Student: The target is an ACT domain-containing protein from Candidatus Bipolaricaulota.

Target sequence: MKEFSFILGNNPGALAEISEALGAEHVNLEAVAGVTVLDEGVIAIVTDNPDKTRKVLRAKEVEFEEREALVMAMPHQPGQLASILGRLADEGINVLSCYCTVEKNQIVFTVDKVDRAKAIFRIP

Starting minibinder, 65 residues: GSYRFRMYSFEIDDKGRAIARFEYDDKDYELIIEPDQDYAVHRFEDGILAIERKTGSFIFYQFPS

Predicted complex (target, then binder):
């Protein structure tokens, strides 16, 4: 999966406009994370169609980054997220984002060492 | 690509405060988000961290070089 991350400036409606444009292209938001507050806002989205997502973001002149998104089952017990973060830290892997999917049955995370993280958690 | 940011701990204490621990530029930080804040946004030299208090969901966005 692909994570698209971008900054939205002082425009509280900008995320809604992106969501509407994706909806018009029949692109589903699998995950959304972040916030826009005043001049400091970071948004990440995961969708079911990376090509159309790039098209929408470029048409709105949004500068964005793409990262491979790793997805796994939602941790069921308190402290499991902290254990996951600690394990990656011990392996020298930087975790850059972590959030749940819209259906709240999976977590999404992005890292700098994708292949190593896949091996640790047995993600195909 | 090397990144300067690494989140390694998130917890919510018995007062509803979120306590996030991360490394930035080889230094350890502790960020406390009070119960009356839903989010925290922090700018660093090469990026922005956004974090949600209730869930620990976070994003570090690295500025284009």
């Amino acid at each position: 999966m692909k994570e698209f991350s971008f900054i939205l400036g002082n425009n509280p409606g900008a995320l809604a406009e992106i969501s509407e444009a994706l909806g018009a292209e029949h692109v589903n938001l699998e995950a959304v994370a972040g916030v826009t507050v005043l001049d400091e806002g970071v948004i990440a989205i995961v969708t079911d169609n990376p090509d159309k997502t790039r098209k929408v973001l470029r048409a709105k002149e949004v500068e964005f980054e793409e990262r491979e998104a790793l997805v796994m089952a939602m941790p069921h017990q308190p402290g499991q997220l902290a254990s996951i973060l600690g394990r990656l830290a011990d392996e020298g892997i930087n975790v850059l984002s972590c959030y749940c999917t819209v259906e709240k049955n999976q977590i999404v995370f992005t890292v700098d060492k994708v292949d190593r993280a896949k091996a640790i958690f047995r993600i195909p | 690509g090397s990144y300067r940011f690494r989140m390694y701990s998130f917890e919510i204490d018995d007062k509803g405060r979120a306590i996030a621990r991360f490394e930035y530029d080889d230094k350890d930080y502790e960020l406390i988000i009070e119960p009356d804040q839903d989010y925290a946004v922090h700018r660093f030299e090469d990026g922005i961290l956004a974090i949600e208090r209730k869930t620990g969901s976070f994003i570090f966005y690295q500025f284009p070089s």

How does this binder sit on the target?

Tutor: All structures and outcomes here are computed predictions, with nothing measured. The binder's sixth strand pairs with a target strand, forming backbone hydrogen bonds from Phe58 to target Cys98 and from Phe60 to target Leu96. Its Ile59 and Tyr61 lie across the target's sheet, and its Arg43 makes a salt bridge with target Glu40.

Student: The binder's Ser57 rests against target Tyr99. Is Ser57Val likely to strengthen binding?

Tutor: No, it probably weakens it. This candidate has no reliably predicted position on the target. Valine branches close to the backbone and may be too bulky here.

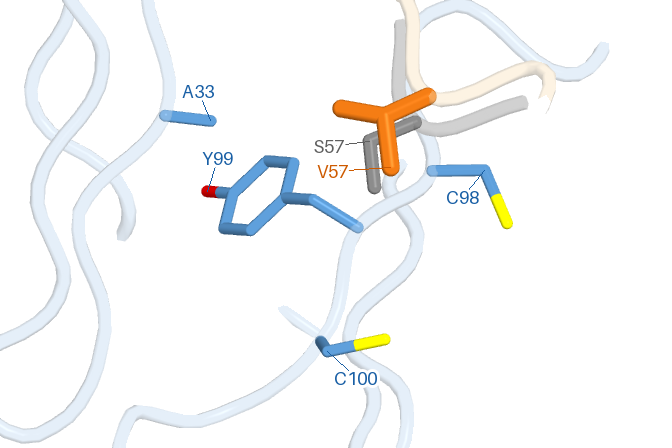
Ser57Val near target Ala33, Cys98, Tyr99 and Cys100, with the old side chain gray, the new one orange and target residues blue. Only one of the repeated predictions is pictured each time, with dashes for its possible hydrogen bonds; the text counts only contacts that most of the models share.

Student: Binder Phe5 grazes target Asn94, Val95 and Leu96, while Tyr61 covers target Ser5, Phe6, Ile7 and Glu65. Hypothetically, would Phe5Thr + Tyr61Leu make binding worse or better?

Tutor: Far worse, in the prediction, with no dependable binding arrangement. Losing the broad contact of the Tyr61 ring is a plausible cause, but two aromatics go at once.

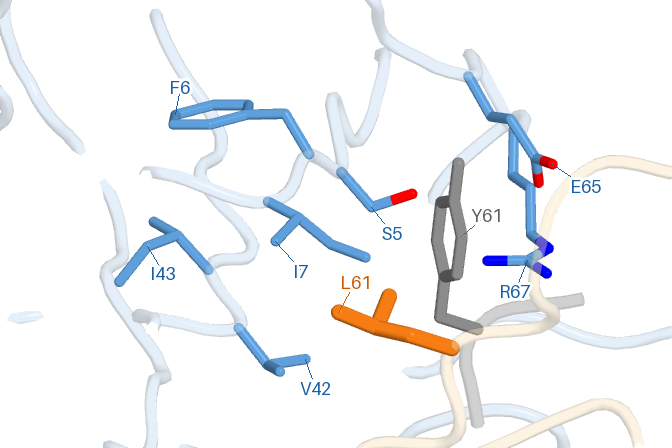
Tyr61Leu among target Ser5, Phe6, Ile7 and Glu65.

Student: Binder Tyr39 leans on target Val35. What does changing it along with the lightly touching Phe5, in Phe5Asn + Tyr39Leu, do to the strength of the complex?

Tutor: It is predicted to weaken it greatly, and the binder's placement becomes uncertain. This candidate and the previous one both lose Phe5, which hints that its ring matters, though neither isolates it.

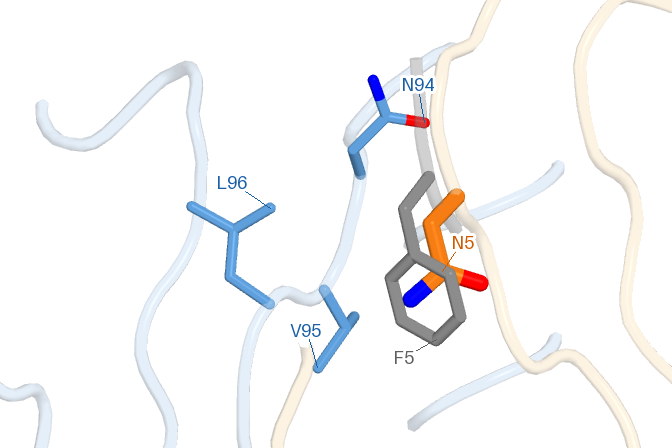
Phe5Asn beside target Asn94, Val95 and Leu96.

Student: Binder Phe10 has no consistent contact with the target. Is Phe10Tyr likely to strengthen binding?

Tutor: No, it is probably neutral. The tyrosine brushes target Ala82 and Leu85, and hydrogen bonds appear from binder Arg6 to target Asn94 and from binder Met7 to target Val95. They bring no evident benefit, so the starting design remains the running best.

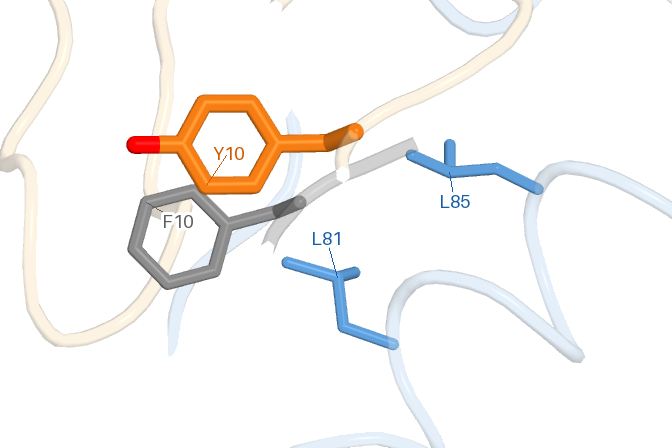
Phe10Tyr near target Leu81 and Leu85.

Student: Binder Phe58 lies along target Val95 through Cys98, and Ile59 nestles among target Ala33, Val42, Ile43, Ala44 and Ser97. Would Phe58Leu + Ile59Asp be expected to bind worse or better?

Tutor: Far worse, with no trustworthy modelled arrangement. Burying aspartate's charge in a mostly nonpolar patch is probably costly, and losing the neighbouring ring may add to that.

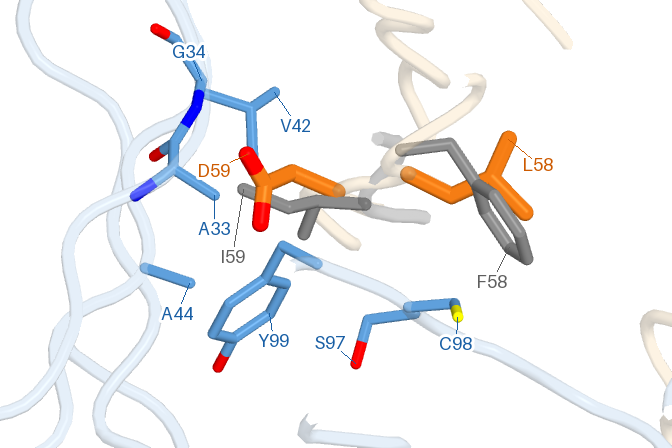
Phe58Leu + Ile59Asp laid onto the earlier design's pose, near target Ala33, Val42, Ala44, Ser97 and Cys98.

Student: Binder Val41 skims target Val35 and Glu40, and Ala50 just reaches target Val42. What does Val41Asn + Ala50Tyr do to the complex?

Tutor: It weakens it sharply in the prediction, leaving the docking unresolved. Tyrosine may crowd a space suited to alanine, or asparagine may support the strand less well than valine.

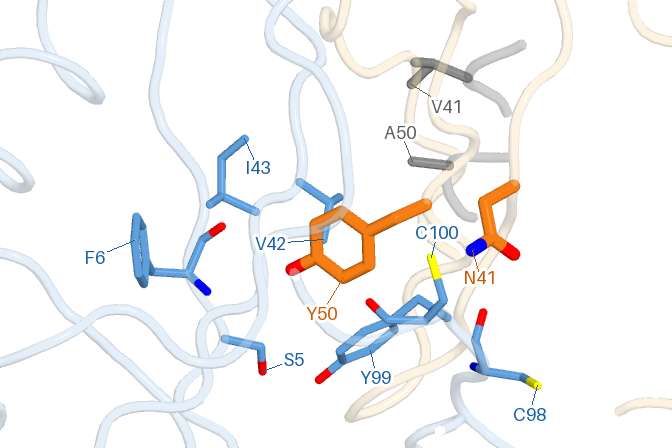
Val41Asn + Ala50Tyr laid onto the earlier design's pose, with target Phe6, Val42, Ile43 and Tyr99.

Student: Back at binder Ser57, against target Tyr99, is Ser57Ala likely to strengthen binding?

Tutor: Yes, likely, and it becomes the running best. Alanine keeps that contact, and binder Met7 now meets target Leu85. Given valine's result, the site seems to favor a nonpolar side chain only if it is small.

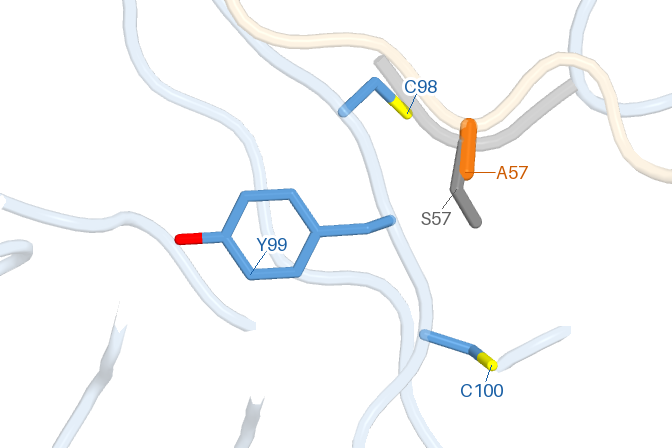
Ser57Ala beside target Cys98, Tyr99 and Cys100.

Student: Binder Glu52 makes no lasting target contact. Hypothetically, would Glu52Asp make binding worse or better?

Tutor: Far worse, as computed. Aspartate makes none either, so the contacts don't explain it. It generally suits strands less well than glutamate and might unsettle the binder's own sheet.

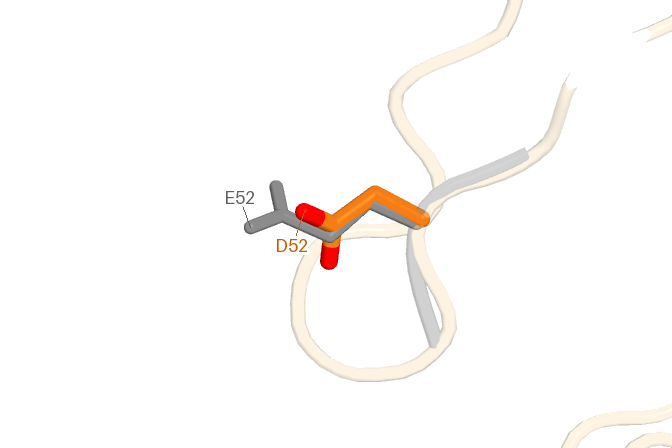
Glu52Asp, with no target residue close enough to draw.

Student: Binder Arg4 has no regular target partner, and Tyr8 lightly touches target Leu85, Gly86 and Ala89. What does Arg4Lys + Tyr8Lys do to the strength of the complex?

Tutor: It is predicted to strengthen it, and both substitutions are carried forward. Neither lysine steadily engages the target, but binder Phe5 gains a backbone hydrogen bond to target Asn94. The benefit may be indirect, and neither substitution can claim it alone.

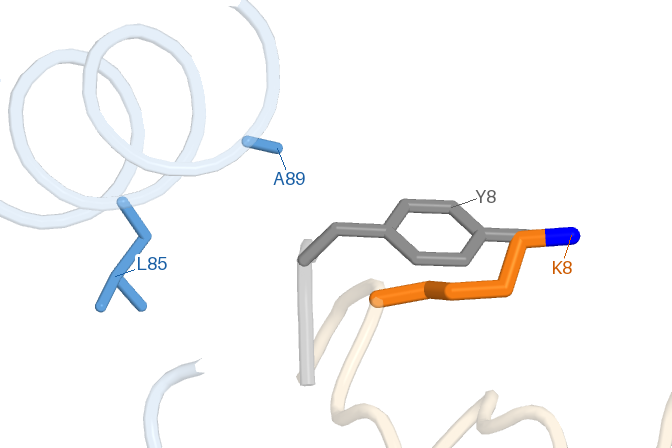
Tyr8Lys near target Leu85 and Ala89.

Student: Binder Tyr3 contacts target Leu96 and Asp112, and Phe58 still lines target Val95 through Cys98. Is Tyr3Ile + Phe58Tyr likely to strengthen binding?

Tutor: No, it probably weakens it. Tyr58 keeps the old contacts and adds a hydrogen bond to the backbone of target Val95, while Ile3 retains target Leu96 but loses Asp112. That loss may outweigh the new bond, or the added hydroxyl may be costly to bury.

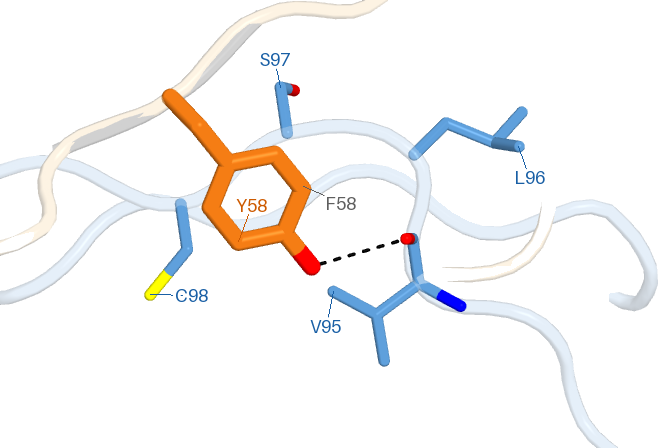
Phe58Tyr along target Val95, Leu96, Ser97 and Cys98.

Student: Take that same Tyr3 with binder Ile48, which sits against target Ile7 and Val42. Would Tyr3Leu + Ile48Leu be expected to bind worse or better?

Tutor: Worse, in the prediction. Leu3 holds only target Leu96, and Leu48 only target Ile7. Each position loses a partner, so either could be responsible.

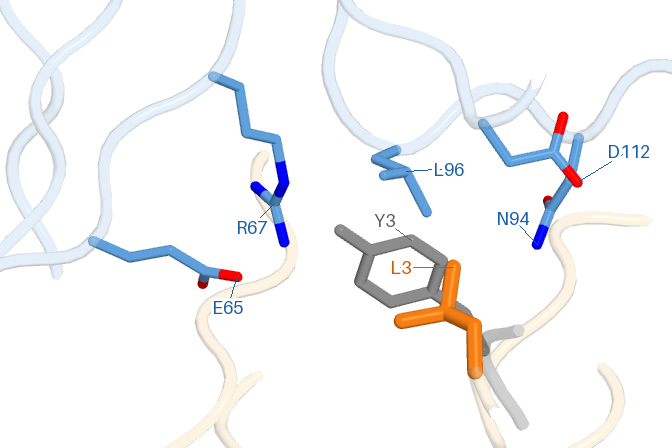
Tyr3Leu near target Glu65, Arg67, Leu96 and Asp112.

Student: Binder Ala20 has no persistent contact with the target. What does Ala20Val do to the complex?

Tutor: It strengthens the modelled complex and joins the running best. Val20 also stays off the interface, but binder Met7 gains a backbone hydrogen bond to target Asn94, while Tyr3 leaves target Asp112. Valine favors strands and may steady the binder's fold.

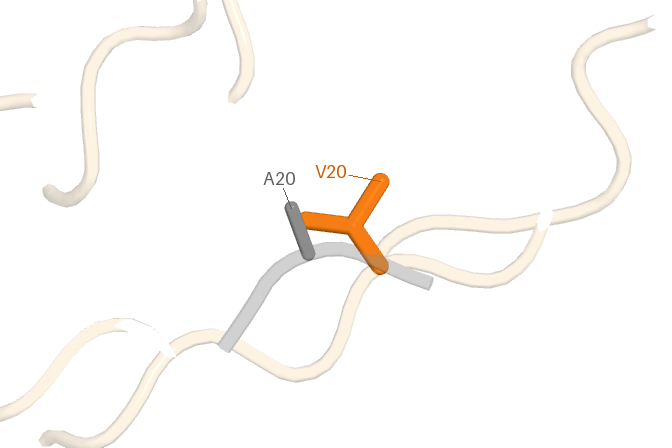
Ala20Val, with no target residue near enough to show.

Student: Binder Phe5 now bonds through its backbone to target Asn94, and Phe58 reaches target Leu85 as well as the paired strand. Is Phe5Asn + Phe58Tyr likely to strengthen binding?

Tutor: No, it probably weakens it greatly, and no convincing placement emerges. Every candidate lacking Phe5 so far has fared much worse, perhaps because its ring supports the local structure, but each carries a second substitution.

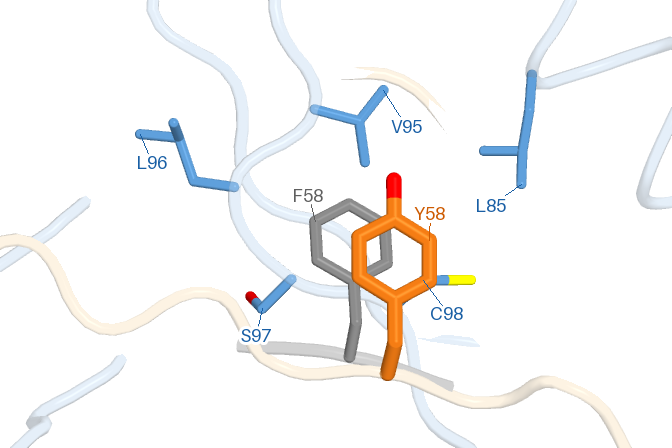
Phe58Tyr beside target Leu85 and Val95 through Cys98.

Student: Binder Tyr3 now hydrogen-bonds to target Glu65 and Arg67 while touching Leu96. Hypothetically, would Tyr3Leu alone make binding worse or better?

Tutor: Worse, by prediction. Leucine keeps the contact with target Leu96 but has no hydroxyl for those bonds. This suggests that tyrosine's polar tip contributes something nonpolar contact cannot replace.

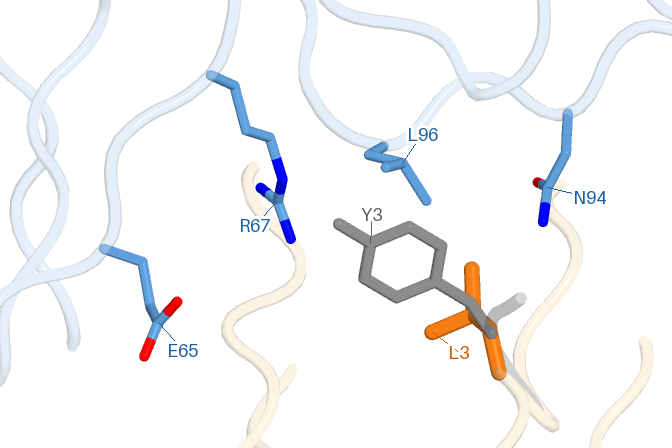
Tyr3Leu among target Glu65, Arg67, Asn94 and Leu96.

Student: Binder Ile48 still touches target Ile7 and Val42. What does Ile48Phe do to the strength of the complex?

Tutor: It is expected to weaken it severely, and the binder cannot be placed with confidence. Both side chains are hydrophobic, so the likely problem is fitting a large, rigid ring here.

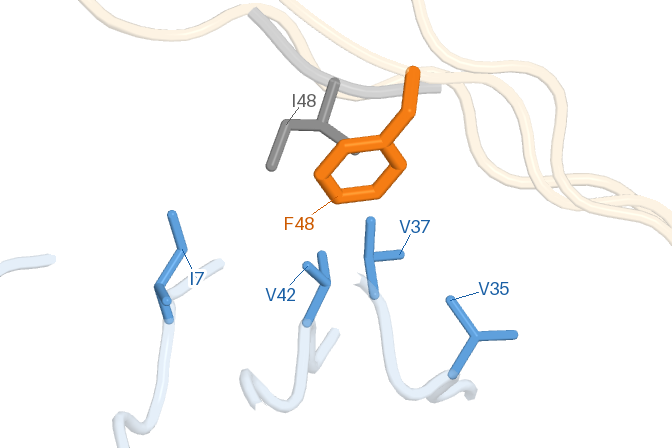
Ile48Phe near target Ile7, Val35, Val37 and Val42.

Student: Binder Gly1 grazes target Asp112, and Tyr39 rests on target Val35 and Val37. Is Gly1Arg + Tyr39Asn likely to strengthen binding?

Tutor: Yes, likely, and both enter the running best. Arg1 forms a salt bridge with target Glu65. Asn39 keeps target Val35 and hydrogen-bonds to the backbone of target Thr36. Binder Val41 also settles against target Glu40, and Ala50 against target Val35. Either new polar link could help, as could a closer fit around the smaller asparagine.

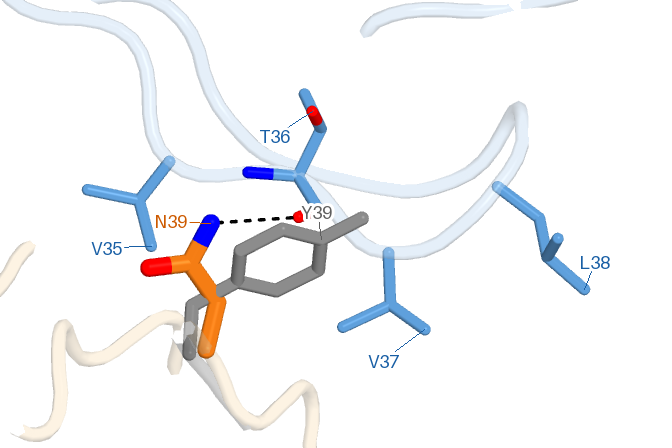
Tyr39Asn beside target Val35, Thr36, Val37 and Leu38.

Student: Binder Ala57 touches target Tyr99. Phe60 lies against target Leu96, with backbone bonds to it and to target Arg67. Would Ala57Ile + Phe60Ile be expected to bind worse or better?

Tutor: Far worse, as modelled. Those contacts persist, but binder Met7 and Phe58 both lose target Leu85. Extra bulk at 57 may shift the binder, in keeping with valine's result there, though removing the Phe60 ring could also matter.

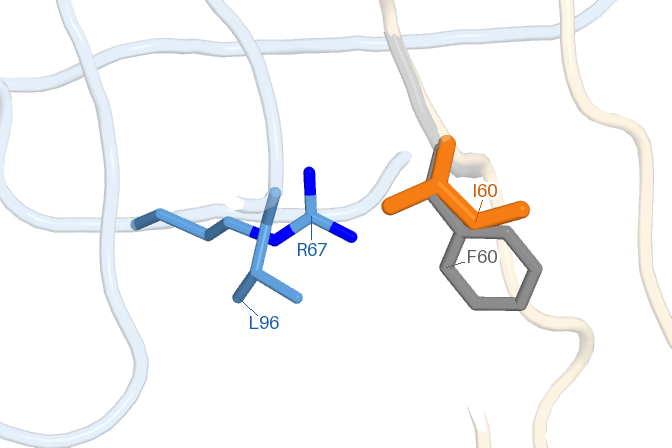
Phe60Ile near target Arg67 and Leu96.

Student: Binder Phe10 now brushes target Ala82 and Leu85, and Gln62 makes a backbone hydrogen bond to target Glu65. What does Phe10Glu + Gln62Phe do to the complex?

Tutor: It greatly weakens the predicted complex. Glu10 keeps the faint contacts, while Phe62 loses the bond and only skims target Glu65, Arg67 and Leu96. Binder Phe5 gains target Leu96, but Met7 loses target Leu85 and Asn94, and binder Val41 loses target Glu40. A charge beside nonpolar helix residues, the lost bond, or both may loosen the fit.

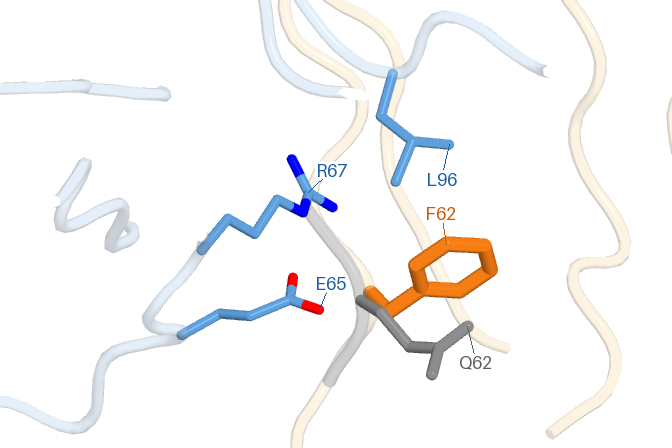
Gln62Phe beside target Glu65, Arg67 and Leu96.

Student: Binder Lys8 just reaches target Ala89, and Gln62 has that bond to target Glu65. Is Lys8Leu + Gln62Glu likely to strengthen binding?

Tutor: No, it probably weakens it. Leu8 only grazes target Leu85 and Ala89, and binder Met7 loses its bond to target Asn94. Glu62 keeps the backbone bond but brings a negative charge close to target Glu65, so repulsion is a plausible contributor.

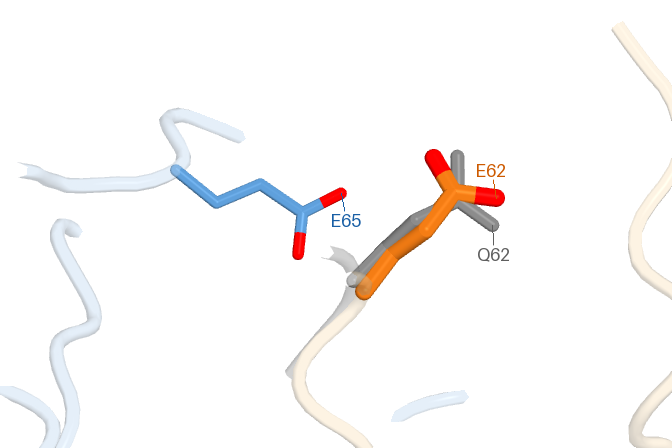
Gln62Glu next to target Glu65.

Student: Which design comes out best overall?

Tutor: The one carrying Gly1Arg + Arg4Lys + Tyr8Lys + Ala20Val + Tyr39Asn + Ser57Ala. It is predicted to bind far better than the start, with a confidently modelled interface.

Final sequence: RSYKFRMKSFEIDDKGRAIVRFEYDDKDYELIIEPDQDNAVHRFEDGILAIERKTGAFIFYQFPS

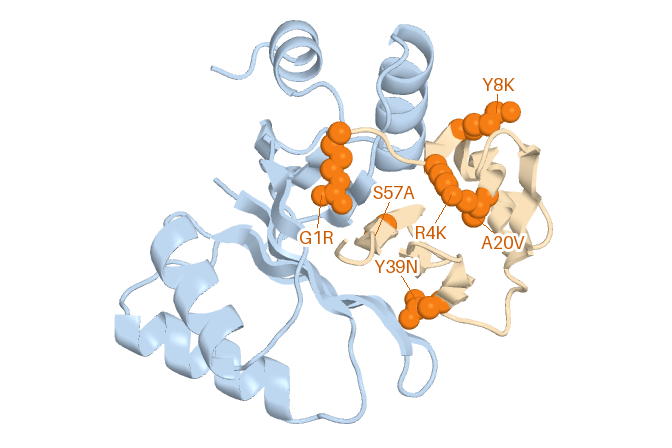
The whole final complex, with the target pale blue, the binder pale orange and side chains that differ from the start as orange spheres.

Student: So what does this target want from a binder?

Tutor: The predictions favor a binder strand paired with target Leu96 and Cys98, carrying a small Ala57, a nonpolar Ile59 and aromatics at 58, 60 and 61. Nearby, they favor Ile48 against target Ile7 and Val42, compact residues at binder positions 41 and 50, and Met7 against target Leu85, with the binder's Phe5 retained.

Around that core, they favor complementary polar groups on the binder: Arg1 and Tyr3 toward target Glu65, Arg43 toward target Glu40, Asn39 toward the backbone of target Thr36, and an uncharged Gln62.

They disfavor branched side chains at binder position 57, rings at 48 or 50, negative charge at 10, 59 or 62, and replacing Tyr3 with leucine or isoleucine. Many of these preferences rest on paired substitutions and remain tentative. Away from the interface, the predictions favor the binder's Val20 over alanine and Glu52 over aspartate, possibly because they support the sheet that presents these contacts.